Engineer: The target is a winged helix-turn-helix domain-containing protein from Parabacteroides.

Target sequence: MLKVLSPKDFKLLYQLSEPLNQPVSREKLFQEIWEGKEAHDSLNNSISRLRKLLERDTTLSIDAVKGVGYILQKKTYSPHRN

Starting nanobody, numbered sequentially along the chain: EVQVVESGGGLVQPGGSLRLSCAASGFSPGERIKLMGWYRQAPGNQHERVAIILIKGLTIYPDSVKGRFTISRDNAKNTGYLQMNSLKSEDTAVYYCATHSFKSEDELVDYWGQGTQVTVSS

Predicted structure:
Amino acid sequence: MLKVLSPKDFKLLYQLSEPLNQPVSREKLFQEIWEGKEAHDSLNNSISRLRKLLERDTTLSIDAVKGVGYILQKKTYSPHRN
Amino acid sequence: EVQVVESGGGLVQPGGSLRLSCAASGFSPGERIKLMGWYRQAPGNQHERVAIILIKGLTIYPDSVKGRFTISRDNAKNTGYLQMNSLKSEDTAVYYCATHSFKSEDELVDYWGQGTQVTVSS
Repeated sequence: MLKVLSPKDFKLLYQLSEPLNQPVSREKLFQEIWEGKEAHDSLNNSISRLRKLLERDTTLSIDAVKGVGYILQKKTYSPHRN
Repeated sequence: EVQVVESGGGLVQPGGSLRLSCAASGFSPGERIKLMGWYRQAPGNQHERVAIILIKGLTIYPDSVKGRFTISRDNAKNTGYLQMNSLKSEDTAVYYCATHSFKSEDELVDYWGQGTQVTVSS
């Protein structure tokens, strides 16, 4: 069985995708996923695993927003036909 | 209790299309499928994620299938679909549907189908 995501990794992906293309603060992520504890190392590890999950889809990226948190961005793909 | 059943595989010529279905049933009341995915494995290769759809509709595709494959889901029926267009010989594989749901805050449970063969050959 392929085990891809931990419960916290899934919760993080869900939180970042709910406001796609908008920053989500570290404080909100700690509140929603780590019961308000400032779990910086756990969050960083979870972000790293999510980046690996998304690495083959080049329309998606997770970027750090300095002093704020993280943003999951999705580019719109529109093939041109002339 | 939970069952995941794929259907829709088969033999198709290059450039053709197939539509796979994934019917999931037997979940506890209130249990929701948070993520559905299609995965494939060809002989001699590692398993590859082909498409993921979250309950809120975000889809994730590797670039190798983006624009050709479309995942969708019907949350009321716990059913997922993979529309595969412009098929290539490289798409030949066994395709597996998987569902991922929480039974509790700390228990993520994966349910997998038995797989359906897709063969793209002239």

Analyst: All structures and effects here are inferred from computer predictions, not measured.

Engineer: What does K56L/L58Y/T59G/I60W do in the binder's CDR2 loop?

Analyst: It ranks far worse than the start. Originally, binder Lys56 rests on target Tyr14, Leu58 on target Leu20, and Ile60 among target Leu54, Asp57 and Leu60, while Thr59 hydrogen-bonds to target Lys74. The larger rings may crowd this surface, but the mutant cannot be placed reliably, and no single change can be blamed.

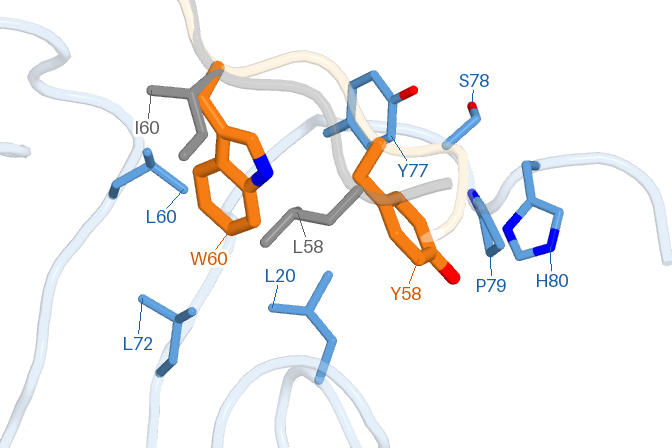
I60W and L58Y near target Leu20, Leu60 and Leu72, with old side chains gray, new ones orange and target residues blue. The close-ups each come from a single predicted structure, whose polar contacts are dashed; a bond that most other predictions lack is treated as absent in the text.

Engineer: What about K34L/L35V/F102I/L108F, across CDR1 and CDR3?

Analyst: Predicted affinity falls. In the starting binder, Lys34, Leu35 and Phe102 gather around target Phe10, and Phe102 and Leu108 both meet target Pro7. The replacements are all hydrophobic, so shape may matter as well as greasiness, although their positions are too uncertain to tell.

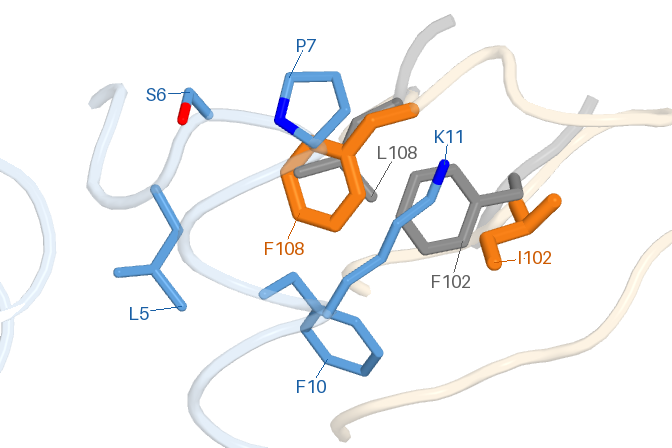
L108F and F102I, laid onto the earlier design's pose, beside target Pro7, Phe10 and Lys11.

Engineer: And K56R alone?

Analyst: It ranks about the same. The lysine lies against target Tyr14, whereas the arginine forms a salt bridge with target Glu18. Meanwhile, binder His47 and Trp112 lose touch with target Leu2, which may offset the new charge pair. The start remains the working design.

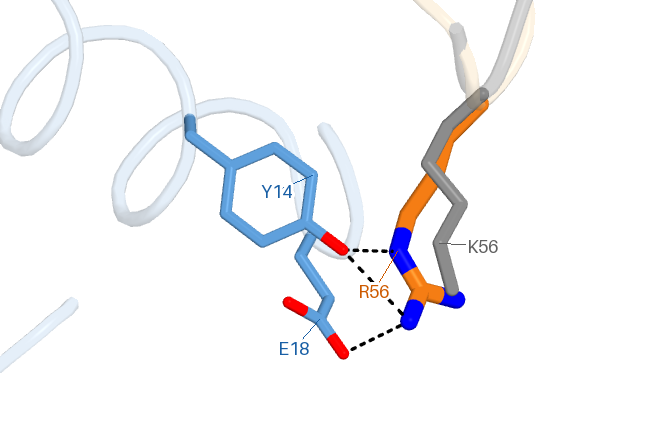
K56R with target Tyr14 and Glu18.

Engineer: How does L35I/T59I/I60L fare?

Analyst: It is predicted to destabilize the complex. Isoleucine at binder position 59 lacks threonine's hydroxyl, a plausible cost beside target Lys74. The other changes shift the branching of side chains that met target Phe10, Leu54 and Leu60. No dependable arrangement emerges to separate these possibilities.

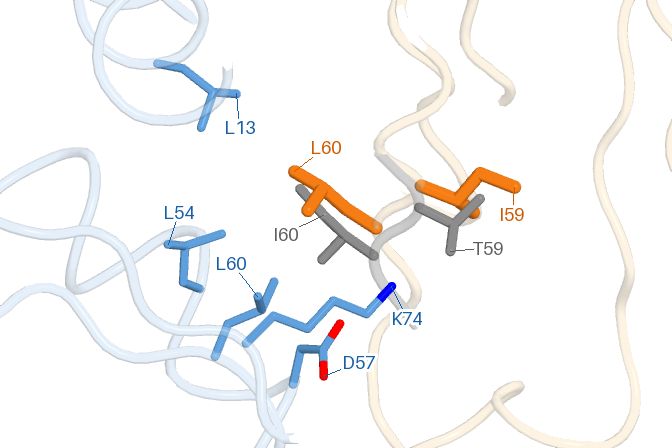
I60L and T59I near target Leu54, Asp57, Leu60 and Lys74.

Engineer: What happens with S28T/R32P/K34L/V109T?

Analyst: The predicted effect is neutral, so the changes are not kept. Binder positions 28, 32 and 109 make no lasting contact with the target before or after. Leu34 gives up the lysine's contact with target Phe10, suggesting that this particular contact is dispensable.

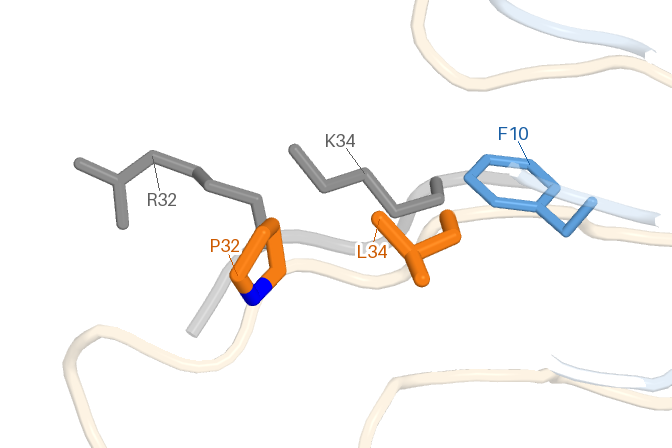
K34L and R32P with target Phe10.

Engineer: What about L58Q?

Analyst: Predicted affinity falls sharply. Binder Leu58 sits against target Leu20, and with glutamine there the complex has no reliable geometry. Since this is the only change, the position clearly matters to the prediction. A polar amide probably makes a poor substitute in a contact between two leucines.

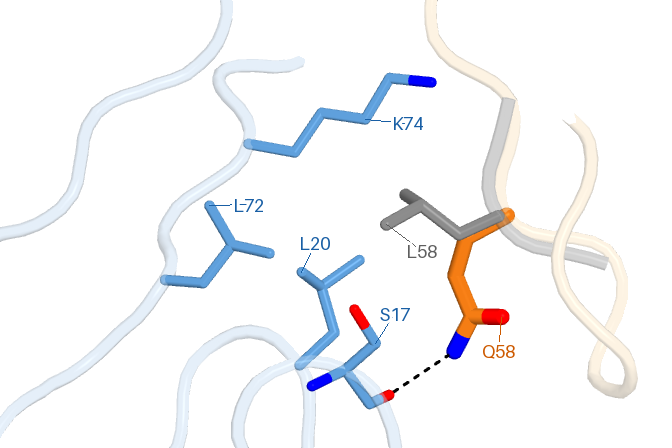
L58Q among target Ser17, Leu20, Leu72 and Lys74.

Engineer: And E105Y, in CDR3?

Analyst: The rank is essentially unchanged, and the working design stays. Binder Glu105 forms a salt bridge with target Lys11 but also lies near the like-charged target Glu35. Tyrosine keeps the backbone hydrogen bond to that lysine and leans against it. Losing both an attraction and a repulsion may roughly balance out.

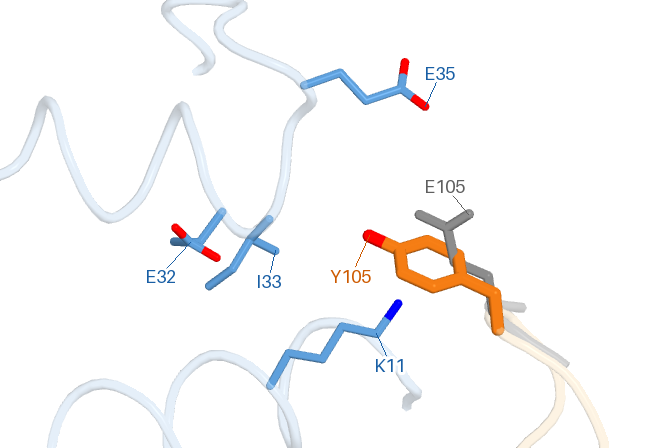
E105Y near target Lys11 and Glu35.

Engineer: Where does I60L/Y61N/E105D rank?

Analyst: Lower than the working design. Binder Leu60 meets the same target residues as the isoleucine, and Asn61 retains the backbone hydrogen bond to target Asp57. However, the shorter Asp105 misses the salt bridge to target Lys11 here, and binder Lys66 loses its hydrogen bond to target Thr59. Any of the changes could contribute.

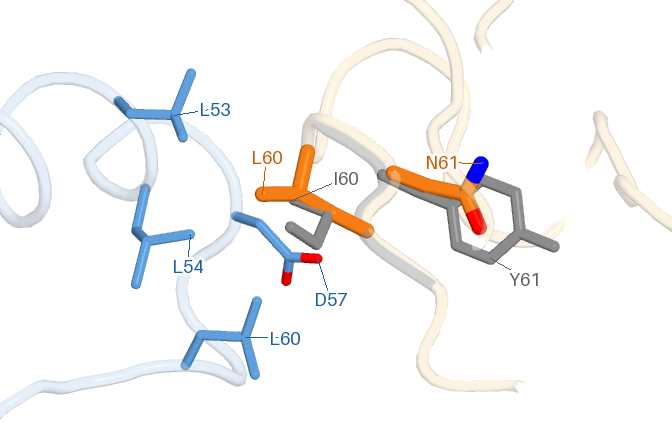
I60L and Y61N beside target Leu53, Leu54, Asp57 and Leu60.

Engineer: What does L58I/T59L/Y61L/D106E do?

Analyst: The predicted effect is negative. It reshapes the side chain facing target Leu20 and removes the hydroxyl near target Lys74. It also alters binder Tyr61, whose backbone bonds to target Asp57, and Asp106, which only grazes target Pro7. The new contacts are unresolved, so the cause stays open.

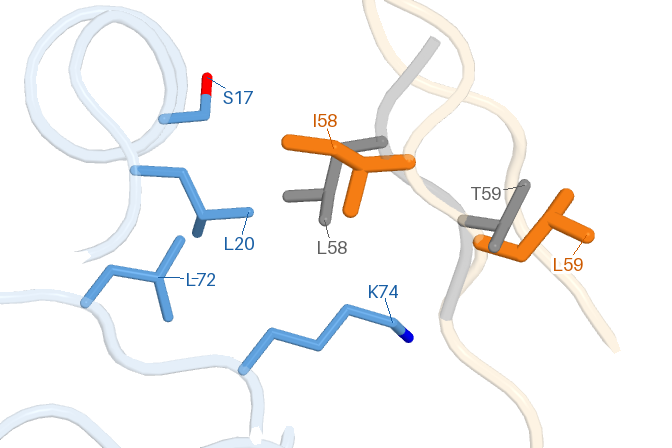
L58I and T59L near target Ser17, Leu20, Leu72 and Lys74.

Engineer: And D106N by itself?

Analyst: Predicted affinity holds level, and the change is left behind. Asparagine stays at the fringe, brushing target Pro7 and Lys11. Binder Glu105 loses its salt bridge to target Lys11, while binder Pro62 gains contact with target Arg56. Either these offset each other or neither matters much here.

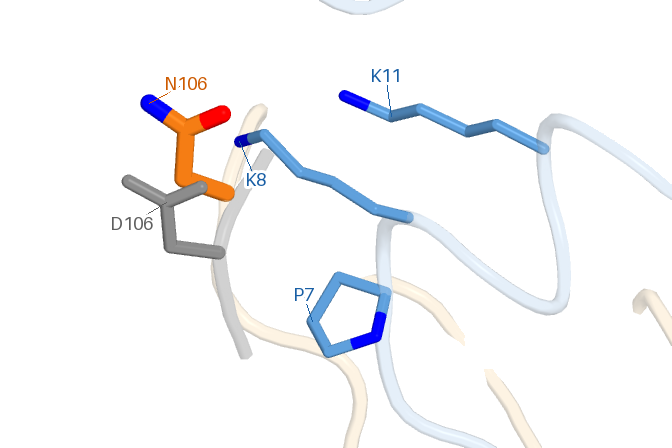
D106N with target Pro7, Lys8 and Lys11.

Engineer: What about Y61L by itself?

Analyst: It ranks better and becomes the working design. The hydrogen bond to target Asp57 comes from the binder's backbone, so it survives the swap. The gains lie elsewhere: binder Ile52 meets target Leu53, and binder Pro62 meets target Arg56. Leucine may let this stretch settle more closely than the bulky tyrosine does. Its companions apparently masked that benefit in the earlier combined mutant.

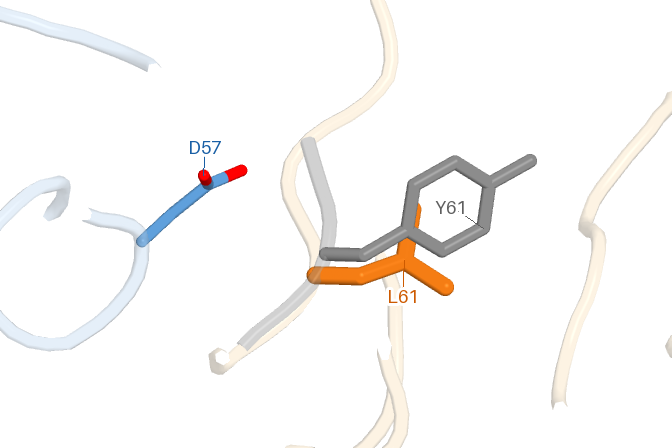
Y61L beside target Asp57.

Engineer: From there, what does L61N do?

Analyst: It ranks worse, so Leu61 stays. The backbone bond to target Asp57 persists, and binder Trp112 shifts from target Leu2 to Met1. Those contacts do not explain the drop well. Being smaller than tyrosine seems insufficient, and leucine's nonpolar character may help support the local fold.

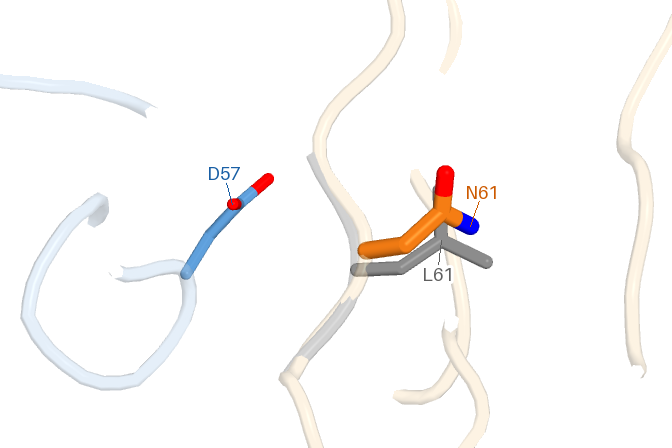
L61N beside target Asp57.

Engineer: How does R32P/L54I/K56R/D110V compare?

Analyst: It is predicted to stabilize the complex, and all four changes carry forward. Binder Lys56 touches target Glu18 in the preceding design, while Arg56 adds a salt bridge there and both contacts and hydrogen-bonds to target Tyr14. Binder position 54 moves from target Leu13 and Tyr14 to Phe10, and Val110 sits on target Val4, which the aspartate only skimmed. Binder Leu58 also gains target Leu13 and Ser17, while Pro32 has no stable partner. K56R was neutral alone, so any benefit from it probably depends on its surroundings.

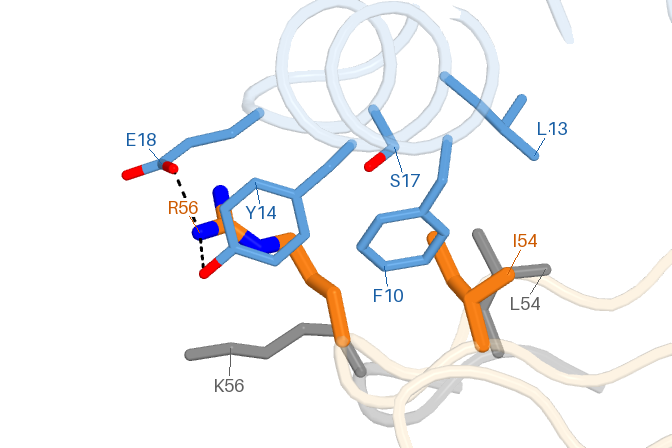
K56R and L54I along target Phe10, Leu13, Tyr14, Ser17 and Glu18.

Engineer: What about H100A/E105D/V110D, which restores the aspartate at 110?

Analyst: Predicted affinity rises, making this the working design. Binder Asp110 keeps the contact with target Val4, hydrogen-bonds to its backbone and forms a salt bridge with target Lys3. Binder Asp105 pairs with target Lys11, where the glutamate sat near target Glu35. Ala100 drops the histidine's faint contact with target Leu5, yet binder Leu35 now reaches target Val4 and Leu5. Removing the histidine may make room for this segment of the target, though no mutant isolates that change.

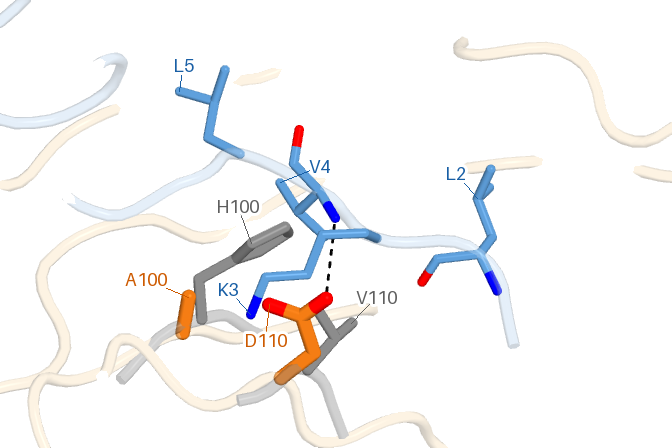
V110D and H100A near target Leu2, Lys3, Val4 and Leu5.

Engineer: What happens with I52Y/L61K/F102V?

Analyst: The predicted effect is strongly negative. Binder Phe102 spans target Pro7, Phe10 and Lys11, but the small valine reaches only Phe10. Tyr52 meets target Val4 in place of a glancing contact with Leu53, and Lys61 keeps the backbone bond. Binder Leu35, Ile54 and Leu58 each lose a hydrophobic contact as well. Losing the ring is a plausible cause, but the other changes may share responsibility.

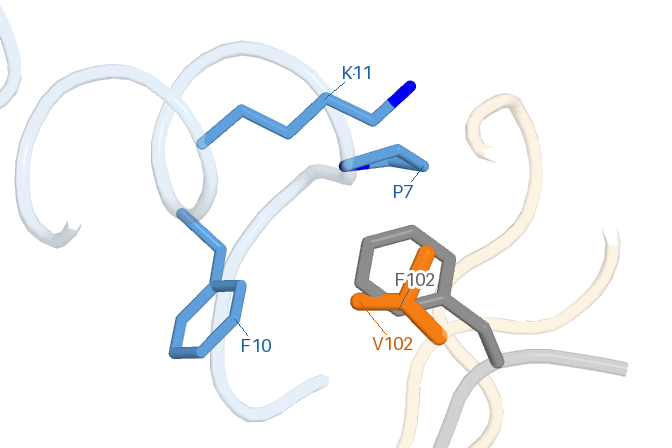
F102V against target Pro7, Phe10 and Lys11.

Engineer: And K34L/I54L/R56K/L61Y?

Analyst: That mutant ranks far lower and is not kept. Binder positions 34, 56 and 61 retain their partners, but Leu54 holds only target Leu13, where isoleucine also reaches Phe10. Binder Leu35 loses target Val4 and Leu5, and binder Leu58 loses target Leu13. Reversing Y61L probably contributes, given its effect alone, and the scattered losses suggest a looser overall fit.

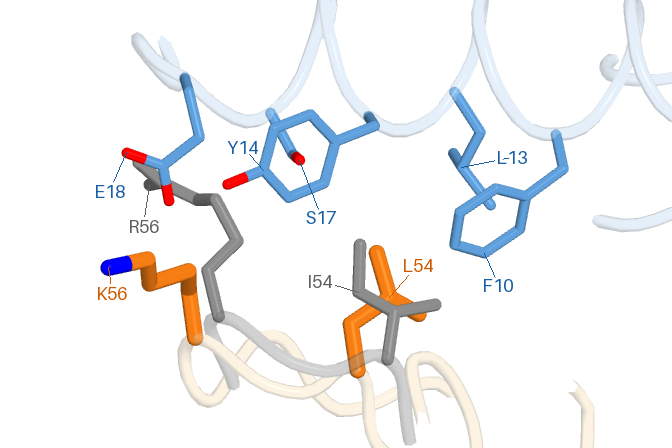
R56K and I54L beside target Phe10, Leu13, Tyr14 and Glu18.

Engineer: Which design ranks highest overall?

Analyst: The one carrying R32P/L54I/K56R/Y61L/H100A/E105D, which ranks far better than the start and has a confidently predicted interface.

Final sequence: EVQVVESGGGLVQPGGSLRLSCAASGFSPGEPIKLMGWYRQAPGNQHERVAIIIIRGLTILPDSVKGRFTISRDNAKNTGYLQMNSLKSEDTAVYYCATASFKSDDELVDYWGQGTQVTVSS

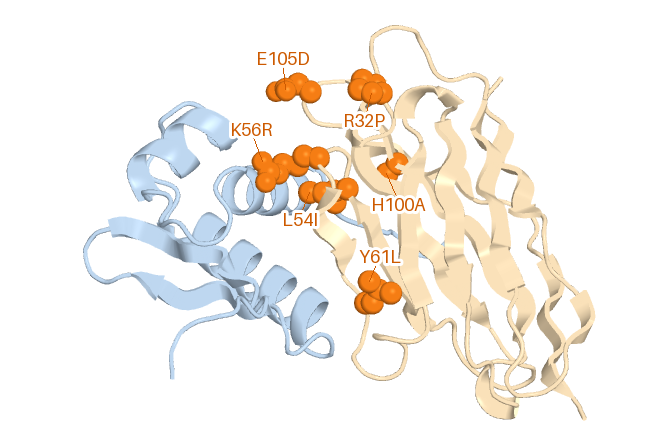
The whole final complex, with the target pale blue, the binder pale orange and side chains that differ from the start as orange spheres.

Engineer: What does this target want from a binder?

Analyst: The predictions favor hydrophobic cover over the target's helical face at Pro7, Phe10 and Leu13, supplied by binder Leu35, Ile54, Leu58, Phe102 and Leu108. Binder Ile60 covers target Leu54 and Leu60, and at binder position 61 leucine is preferred to tyrosine or asparagine. Single changes support the leucines at 58 and 61, while the other preferences rest on grouped changes and contacts.

Around that core, they favor polar partners: binder Arg56 by target Tyr14 and Glu18, Asp63 by target Thr58, Lys66 by target Asp57, and Asp105 and Asp110 by target Lys11 and Lys3. A small residue at binder position 100 may help accommodate the target's N-terminal segment. They disfavor polar glutamine at 58 and, less certainly, shrinking Phe102, replacing Thr59 or reshaping Ile60.